# Substitutions in a minibinder against savignin

The target was the thrombin inhibitor savignin from Ornithodoros kalahariensis: LNVRCNNPHTANCENGAKLESYFREGETCVGSPACPGEGYATKEDCQKACFPGGGDHSTNVDSSCFGQPPTSCETGAEVTYYDSGSRTCKVLQHGCPSSENAFDSEIECQVACGVSME

The starting design was a 73-residue minibinder: NRERREEEEEEVRKVRLLLRLYRDLMRARRRNGGNLSRRQRRSIRRIRRIMRRLARQYPGNREIRRLIREVLQ

This is the structural model for those sequences.
Amino acid sequence: LNVRCNNPHTANCENGAKLESYFREGETCVGSPACPGEGYATKEDCQKACFPGGGDHSTNVDSSCFGQPPTSCETGAEVTYYDSGSRTCKVLQHGCPSSENAFDSEIECQVACGVSME
Amino acid sequence: NRERREEEEEEVRKVRLLLRLYRDLMRARRRNGGNLSRRQRRSIRRIRRIMRRLARQYPGNREIRRLIREVLQ
Repeated sequence: LNVRCNNPHTANCENGAKLESYFREGETCVGSPACPGEGYATKEDCQKACFPGGGDHSTNVDSSCFGQPPTSCETGAEVTYYDSGSRTCKVLQHGCPSSENAFDSEIECQVACGVSME
Repeated sequence: NRERREEEEEEVRKVRLLLRLYRDLMRARRRNGGNLSRRQRRSIRRIRRIMRRLARQYPGNREIRRLIREVLQ
């Protein structure tokens, strides 16, 4: 992993005022004020650099793949989501989506998120 | 350039799968009087987004352009 992905929480910048930068936090990239040169200028750049599929490969991964997975809920329907830790699509039998990381089928998830199809 | 050709062939397979999913959603819409669930509408938006990206990445691939035409009109 790229150490630039981690927020150093620098208190005082030597080379300019703080500006909005993006750092990996859990399964997503989060904006935070940071010194020039720290982190990434956009959320998209952070996602490309700090998660599976970085570089050219990350341009083939839909942005919904980086959203927060669904939570278990008794009234939820079956839902498929991308698990970036394992780089696989998983099915939650009773899920309540909280982000765009929710797919109607495993195939849709696999194609959107660059998972090998079997 | 074998690696590039193999990559393009895999992407064509992805477009065909997305087209099949798109057609299934359109069939479901017709059966349901023009209505789709929130999840189904989200899937359509996502499929169209992915196909627009692939069209930009492979502008010279005639098969991709042909398959995507139905979805992107």

Binder helix 1 lay against target Glu108, Val111 and Met117. Arginine-rich helix 2 faced the target's acidic Asp62, Glu100, Asp104 and Glu108 and reached Thr59 and Asn60. All structures and binding effects were computed, and would need confirming by experiment.

## Step 1: Arg5→Glu/Leu21→Phe/Met26→Leu

Predicted binding was stronger, and this design became the running best. In helix 1, Phe21 kept leucine's contact with target Glu108 and added Ser105, while binder positions 5 and 26 stayed outside the interface. The larger ring may have covered more surface, but its effect was not isolated, and binder Glu10 and Lys14 also gained hydrogen bonds to the target backbone.

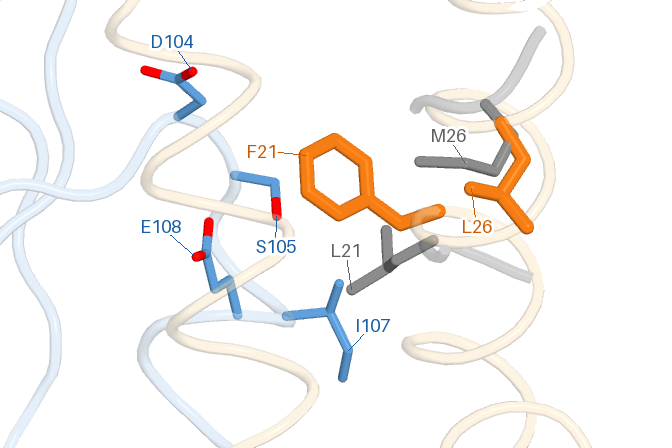
Leu21→Phe/Met26→Leu, with old side chains gray, new ones orange, and target Asp104, Ser105, Ile107 and Glu108 blue. Here and below, any dashes link polar atoms that lie close in one sampled model; the discussion ignores those that don't recur across predictions.

## Step 2: Arg46→Asn/Arg49→Ser/Arg53→Ile

These helix 2 substitutions were predicted to be severely damaging, and the binder could not be placed reliably. Arg46 and Arg49 had formed salt bridges with target Glu108 and Asp62, respectively, and Arg46 and Arg53 had hydrogen-bonded to the target backbone. Shorter, uncharged side chains probably could not replace this network.

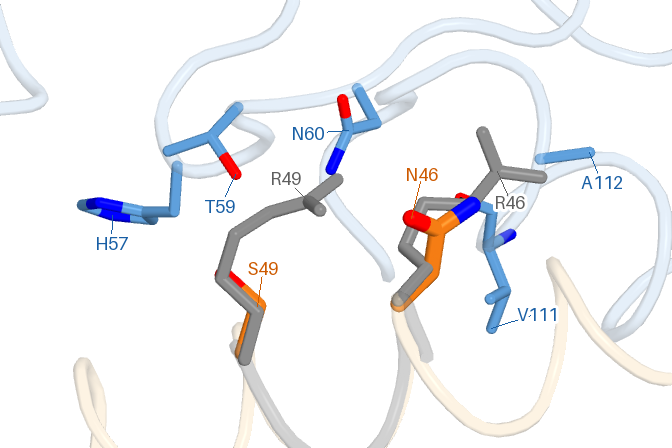
Arg46→Asn/Arg49→Ser, superposed, with target Thr59, Asn60 and Val111.

## Step 3: Glu10→Pro/Lys14→Met/Phe21→Asn/Arg39→Ser

Predicted binding was much weaker. Binder positions 10 and 14 lost their hydrogen bonds to the target backbone, Asn21 traded ring packing for a hydrogen bond to target Ser105, and Ser39 gave up the salt bridge to target Asp104. Proline may also have disturbed helix 1, but no single cause was separable.

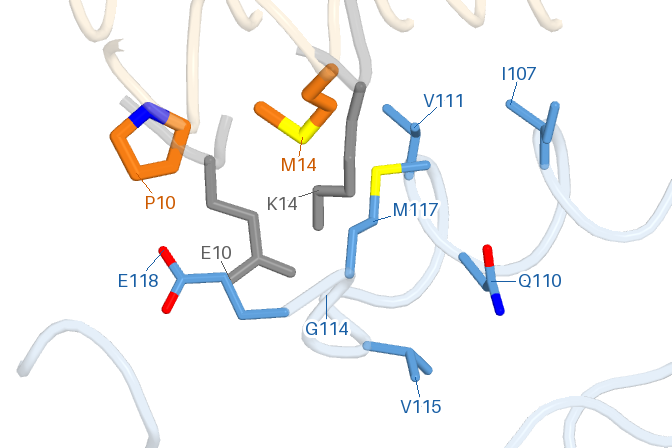
Glu10→Pro/Lys14→Met with target Val111, Val115, Met117 and Glu118.

## Step 4: Glu6→Arg/Lys14→Met

The pair was predicted to be neutral and was not carried forward. Met14 added packing against target Gln110 and Val111 but lost lysine's hydrogen bond to the Val115 backbone; binder Arg6 had no stable partner. The added packing may have been offset by lost hydrogen bonds, including some from binder Arg46.

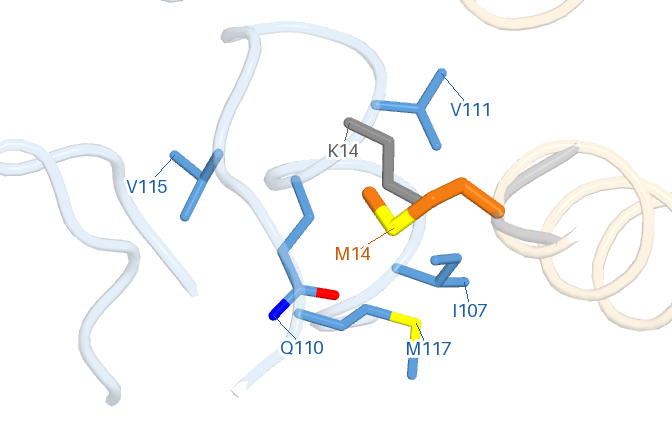
Lys14→Met, superposed, with target Ile107, Gln110, Val111, Val115 and Met117.

## Step 5: Leu18→Ile/Ser43→Lys/Arg53→Tyr

This combination was predicted to be highly deleterious and gave no dependable model of the complex. Leu18 had rested against target Glu108 and Val111, Ser43 had hydrogen-bonded to target Glu108, and Arg53 to the backbone of target Asn60, Val111 and Ala112. Tyrosine lacks arginine's spread of hydrogen-bond donors, which may explain part of the loss.

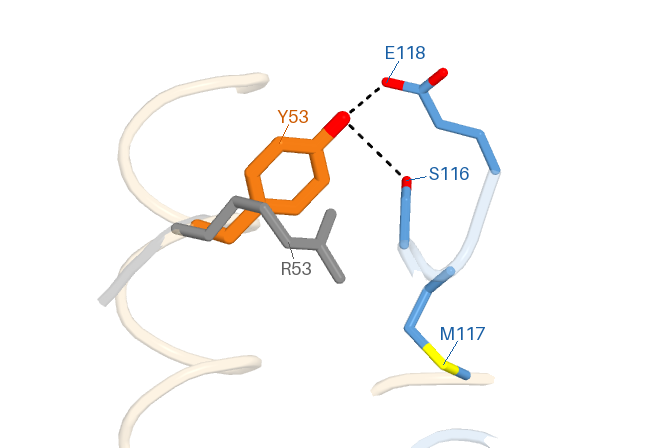
Arg53→Tyr, superposed, with target Ser116, Met117 and Glu118.

## Step 6: Leu17→Glu/Gln40→Lys

Predicted binding was far weaker, and the binder docked differently. Glu17 still met target Ile107 but lost Met117, while Lys40 formed new salt bridges with target Asp104 and Glu108. The cost of placing a carboxylate against nonpolar side chains plausibly outweighed these ion pairs.

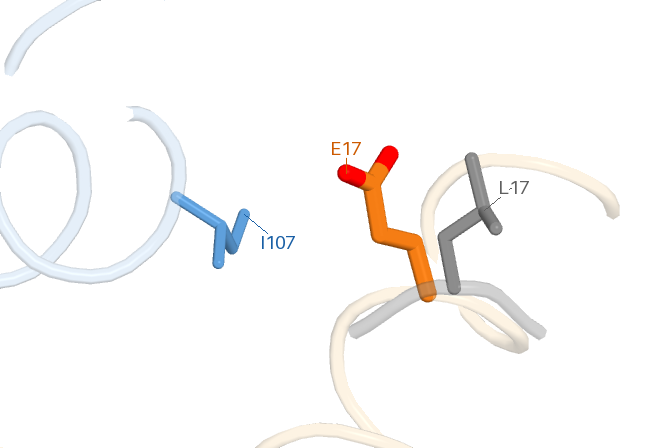
Leu17→Glu, superposed, with target Ile107.

## Step 7: Glu10→Tyr/Leu18→Trp/Arg39→Asn/Gln57→Tyr

The set was predicted to be strongly damaging and left the binding mode uncertain. Asn39 removed the charge that had paired with target Asp104, and tryptophan may have been too bulky where Leu18 had met target Glu108 and Val111. The tyrosines replaced hydrogen-bond partners of the target backbone at Met117 and Asn60.

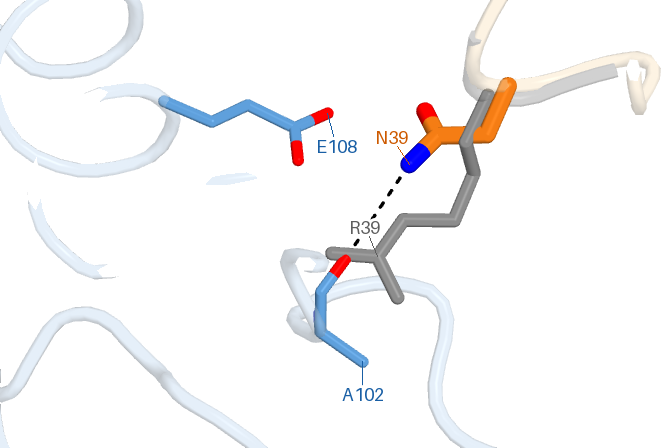
Arg39→Asn, superposed, with target Ala102 and Glu108.

## Step 8: Glu6→Arg/Glu10→Ile/Lys14→Met/Val71→Ala

These substitutions were predicted to be beneficial and joined those of step 1 in the running best. Met14 lay against target Ile107, Gln110, Val111, Ser116 and Met117. Ile10 exchanged glutamate's contacts for packing against target Glu118, which also formed a salt bridge with binder Arg13. Binder positions 6 and 71 made no lasting contact.

Comparison with step 4 implicated Glu10→Ile, Val71→Ala or both. Removing a negative charge near target Glu118 was one plausible explanation.

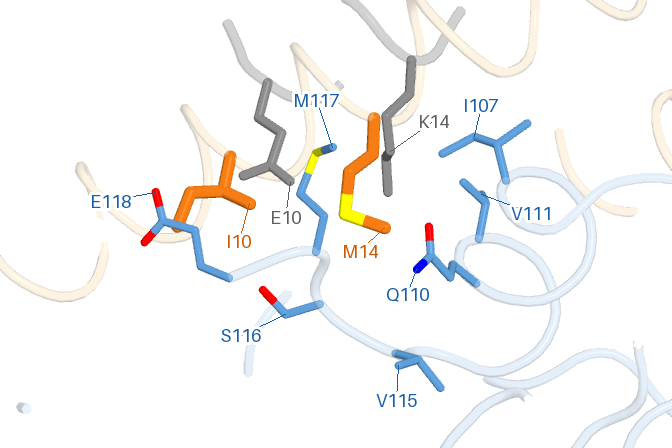
Glu10→Ile/Lys14→Met with target Ile107, Val111, Ser116, Met117 and Glu118.

## Step 9: Leu19→Val/Phe21→Asn/Arg38→Pro

The combination was predicted to be tolerated, without a gain, and was not kept. Where Phe21 had leaned on target Ser105, Asn21 hydrogen-bonded to Asp104 and Ser105 and touched Ile107. Binder positions 19 and 38 remained off the interface. The binder shifted and lost contacts with target Glu118, perhaps cancelling the new bonds.

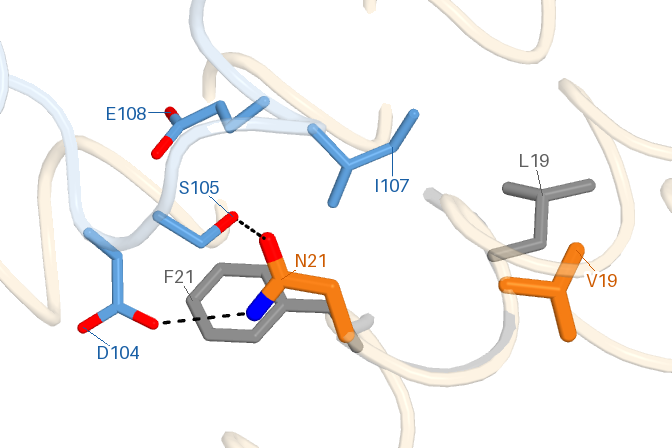
Leu19→Val/Phe21→Asn with target Asp104, Ser105, Ile107 and Glu108.

## Step 10: Leu17→Glu/Phe21→Asn

Predicted binding was weaker. Asn21 made the same contacts as in step 9, and contacts with target Glu118 were again lost, leaving binder Glu17 the likelier cause. It retained leucine's target neighbours, Ile107 and Met117, but presumably paid a penalty for shedding water against them.

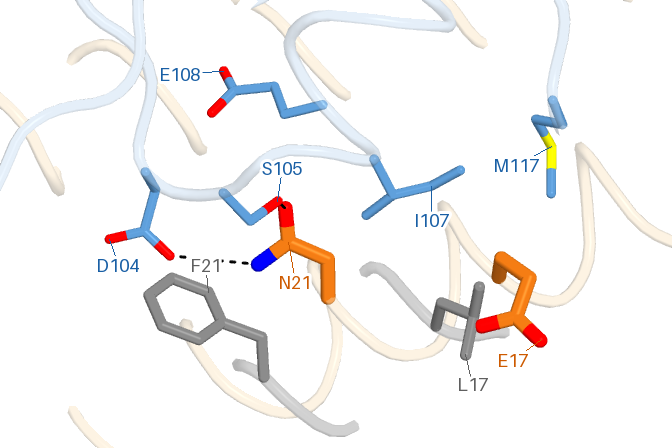
Leu17→Glu/Phe21→Asn with target Asp104, Ser105, Ile107 and Met117.

## Step 11: Glu11→Met/Met14→Lys

This pair was predicted to be deleterious. Lys14 hydrogen-bonded to the backbone of target Val115 and Met117 but lost methionine's packing against Val111, Ser116 and Met117. Binder position 11 only grazed target Val111 before and after, suggesting that the change at position 14 mattered more.

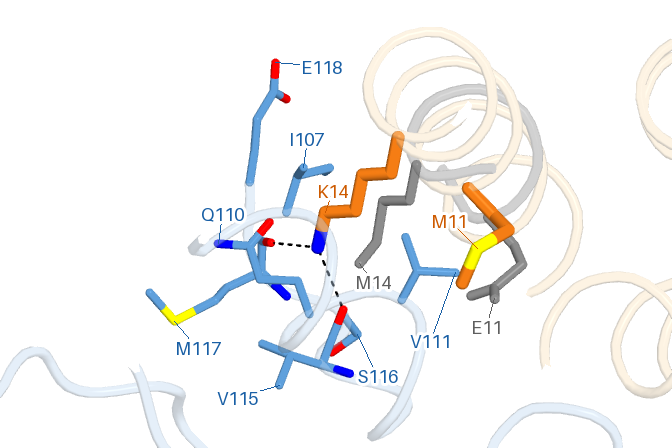
Glu11→Met/Met14→Lys with target Val111, Val115, Ser116 and Met117.

## Step 12: Glu3→Trp/Glu7→Met/Gln57→Ser

Much weaker binding was predicted. Trp3 and Met7 made new contacts around target Val3 and Arg4, and Ser57, replacing a loosely engaged glutamine, hydrogen-bonded to the backbone of target Thr59. Contacts with target Glu118 and Ile107 were lost, so the new hydrophobic residues may have drawn helix 1 toward a less favourable patch.

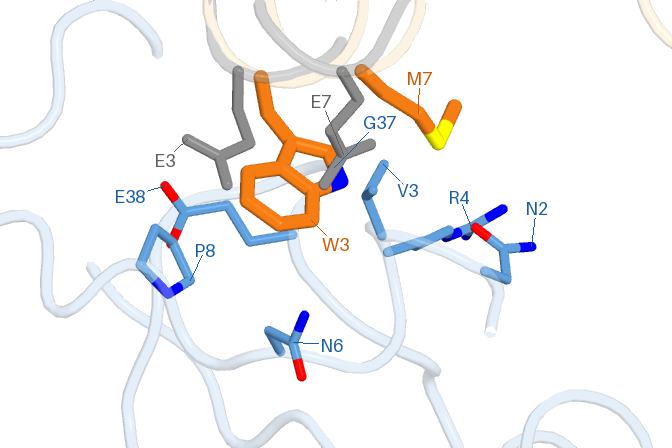
Glu3→Trp/Glu7→Met, superposed, with target Val3, Arg4, Pro8 and Glu38.

## Step 13: Asn1→Ser/Glu3→Ala/Gln57→Glu

These changes were predicted to be neutral, and the running best stood. Binder positions 1 and 3 made little or no contact. Glu57 met target Ser58 and Thr59, with a backbone-to-backbone hydrogen bond to Ser58. New salt bridges also appeared elsewhere, so the contacts did not explain the lack of gain.

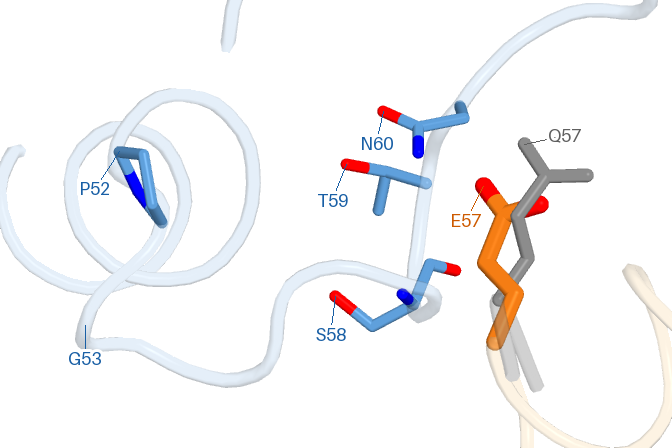
Gln57→Glu with target Ser58, Thr59 and Asn60.

## Step 14: Leu17→Glu/Phe21→Asn/Ser37→Ala/Gly60→Asn

The set was predicted to be damaging. Glu17 kept target Ile107 but lost Met117, Asn21 hydrogen-bonded to target Ser105, and binder loop positions 37 and 60 had no stable partners. As in steps 6 and 10, the result suggested that an acid suited position 17 poorly.

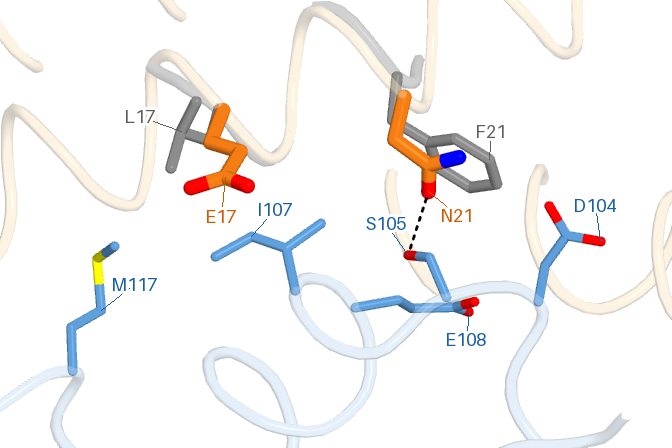
Leu17→Glu/Phe21→Asn with target Ser105, Ile107 and Met117.

## Step 15: Glu11→Met/Ile50→Val

The pair was predicted to be advantageous and was retained. In helix 2, Val50 kept isoleucine's contacts with target Asp62 and Ala112 and added Val111. Binder Arg53 gained a hydrogen bond to the backbone of target Val61 while losing those to Asn60 and Val111. Binder Met11 had no persistent contact, so a closer fit of the smaller valine was plausible, though it was not tested alone.

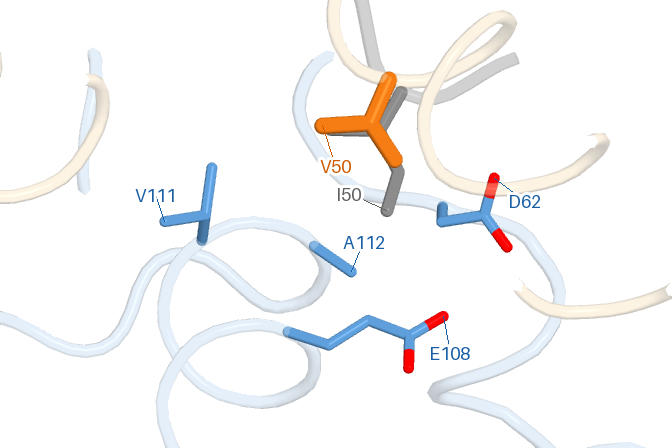
Ile50→Val with target Asp62, Glu108, Val111 and Ala112.

## Final design and target preferences

The best design came from step 15 and carried Arg5→Glu/Glu6→Arg/Glu10→Ile/Glu11→Met/Lys14→Met/Leu21→Phe/Met26→Leu/Ile50→Val/Val71→Ala. Its predicted binding was far stronger than at the start, and its interface was modelled with confidence.

Final sequence: NREREREEEIMVRMVRLLLRFYRDLLRARRRNGGNLSRRQRRSIRRIRRVMRRLARQYPGNREIRRLIREALQ

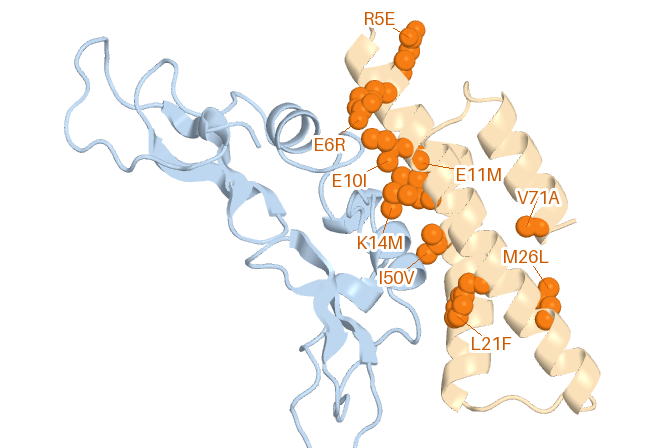
The final complex, with the target pale blue, the binder pale orange and substituted side chains as orange spheres.

On helix 2, the predictions favoured keeping long, positively charged hydrogen-bond donors. Binder Arg39, Arg42 and Arg46 paired with target Asp104, Glu100 and Glu108, respectively, and binder Arg49 and Arg53 with target Asp62. Among them, polar Ser43 and Gln57 hydrogen-bonded to target Glu108 and Asn60, and compact Val50 fitted against target Val111 and Ala112.

On helix 1, they favoured nonpolar Met14, Leu17 and Leu18 over the target's Ile107, Val111 and Met117 patch, with binder Ile10 and Arg6 beside target Glu118. Position 21 accepted phenylalanine or, in one combination, asparagine. The predictions argued against glutamate at position 17, removal of the interface arginines, and sets that put proline at position 10 or bulky aromatics at 3, 18 or 53, although each was tested only alongside other substitutions.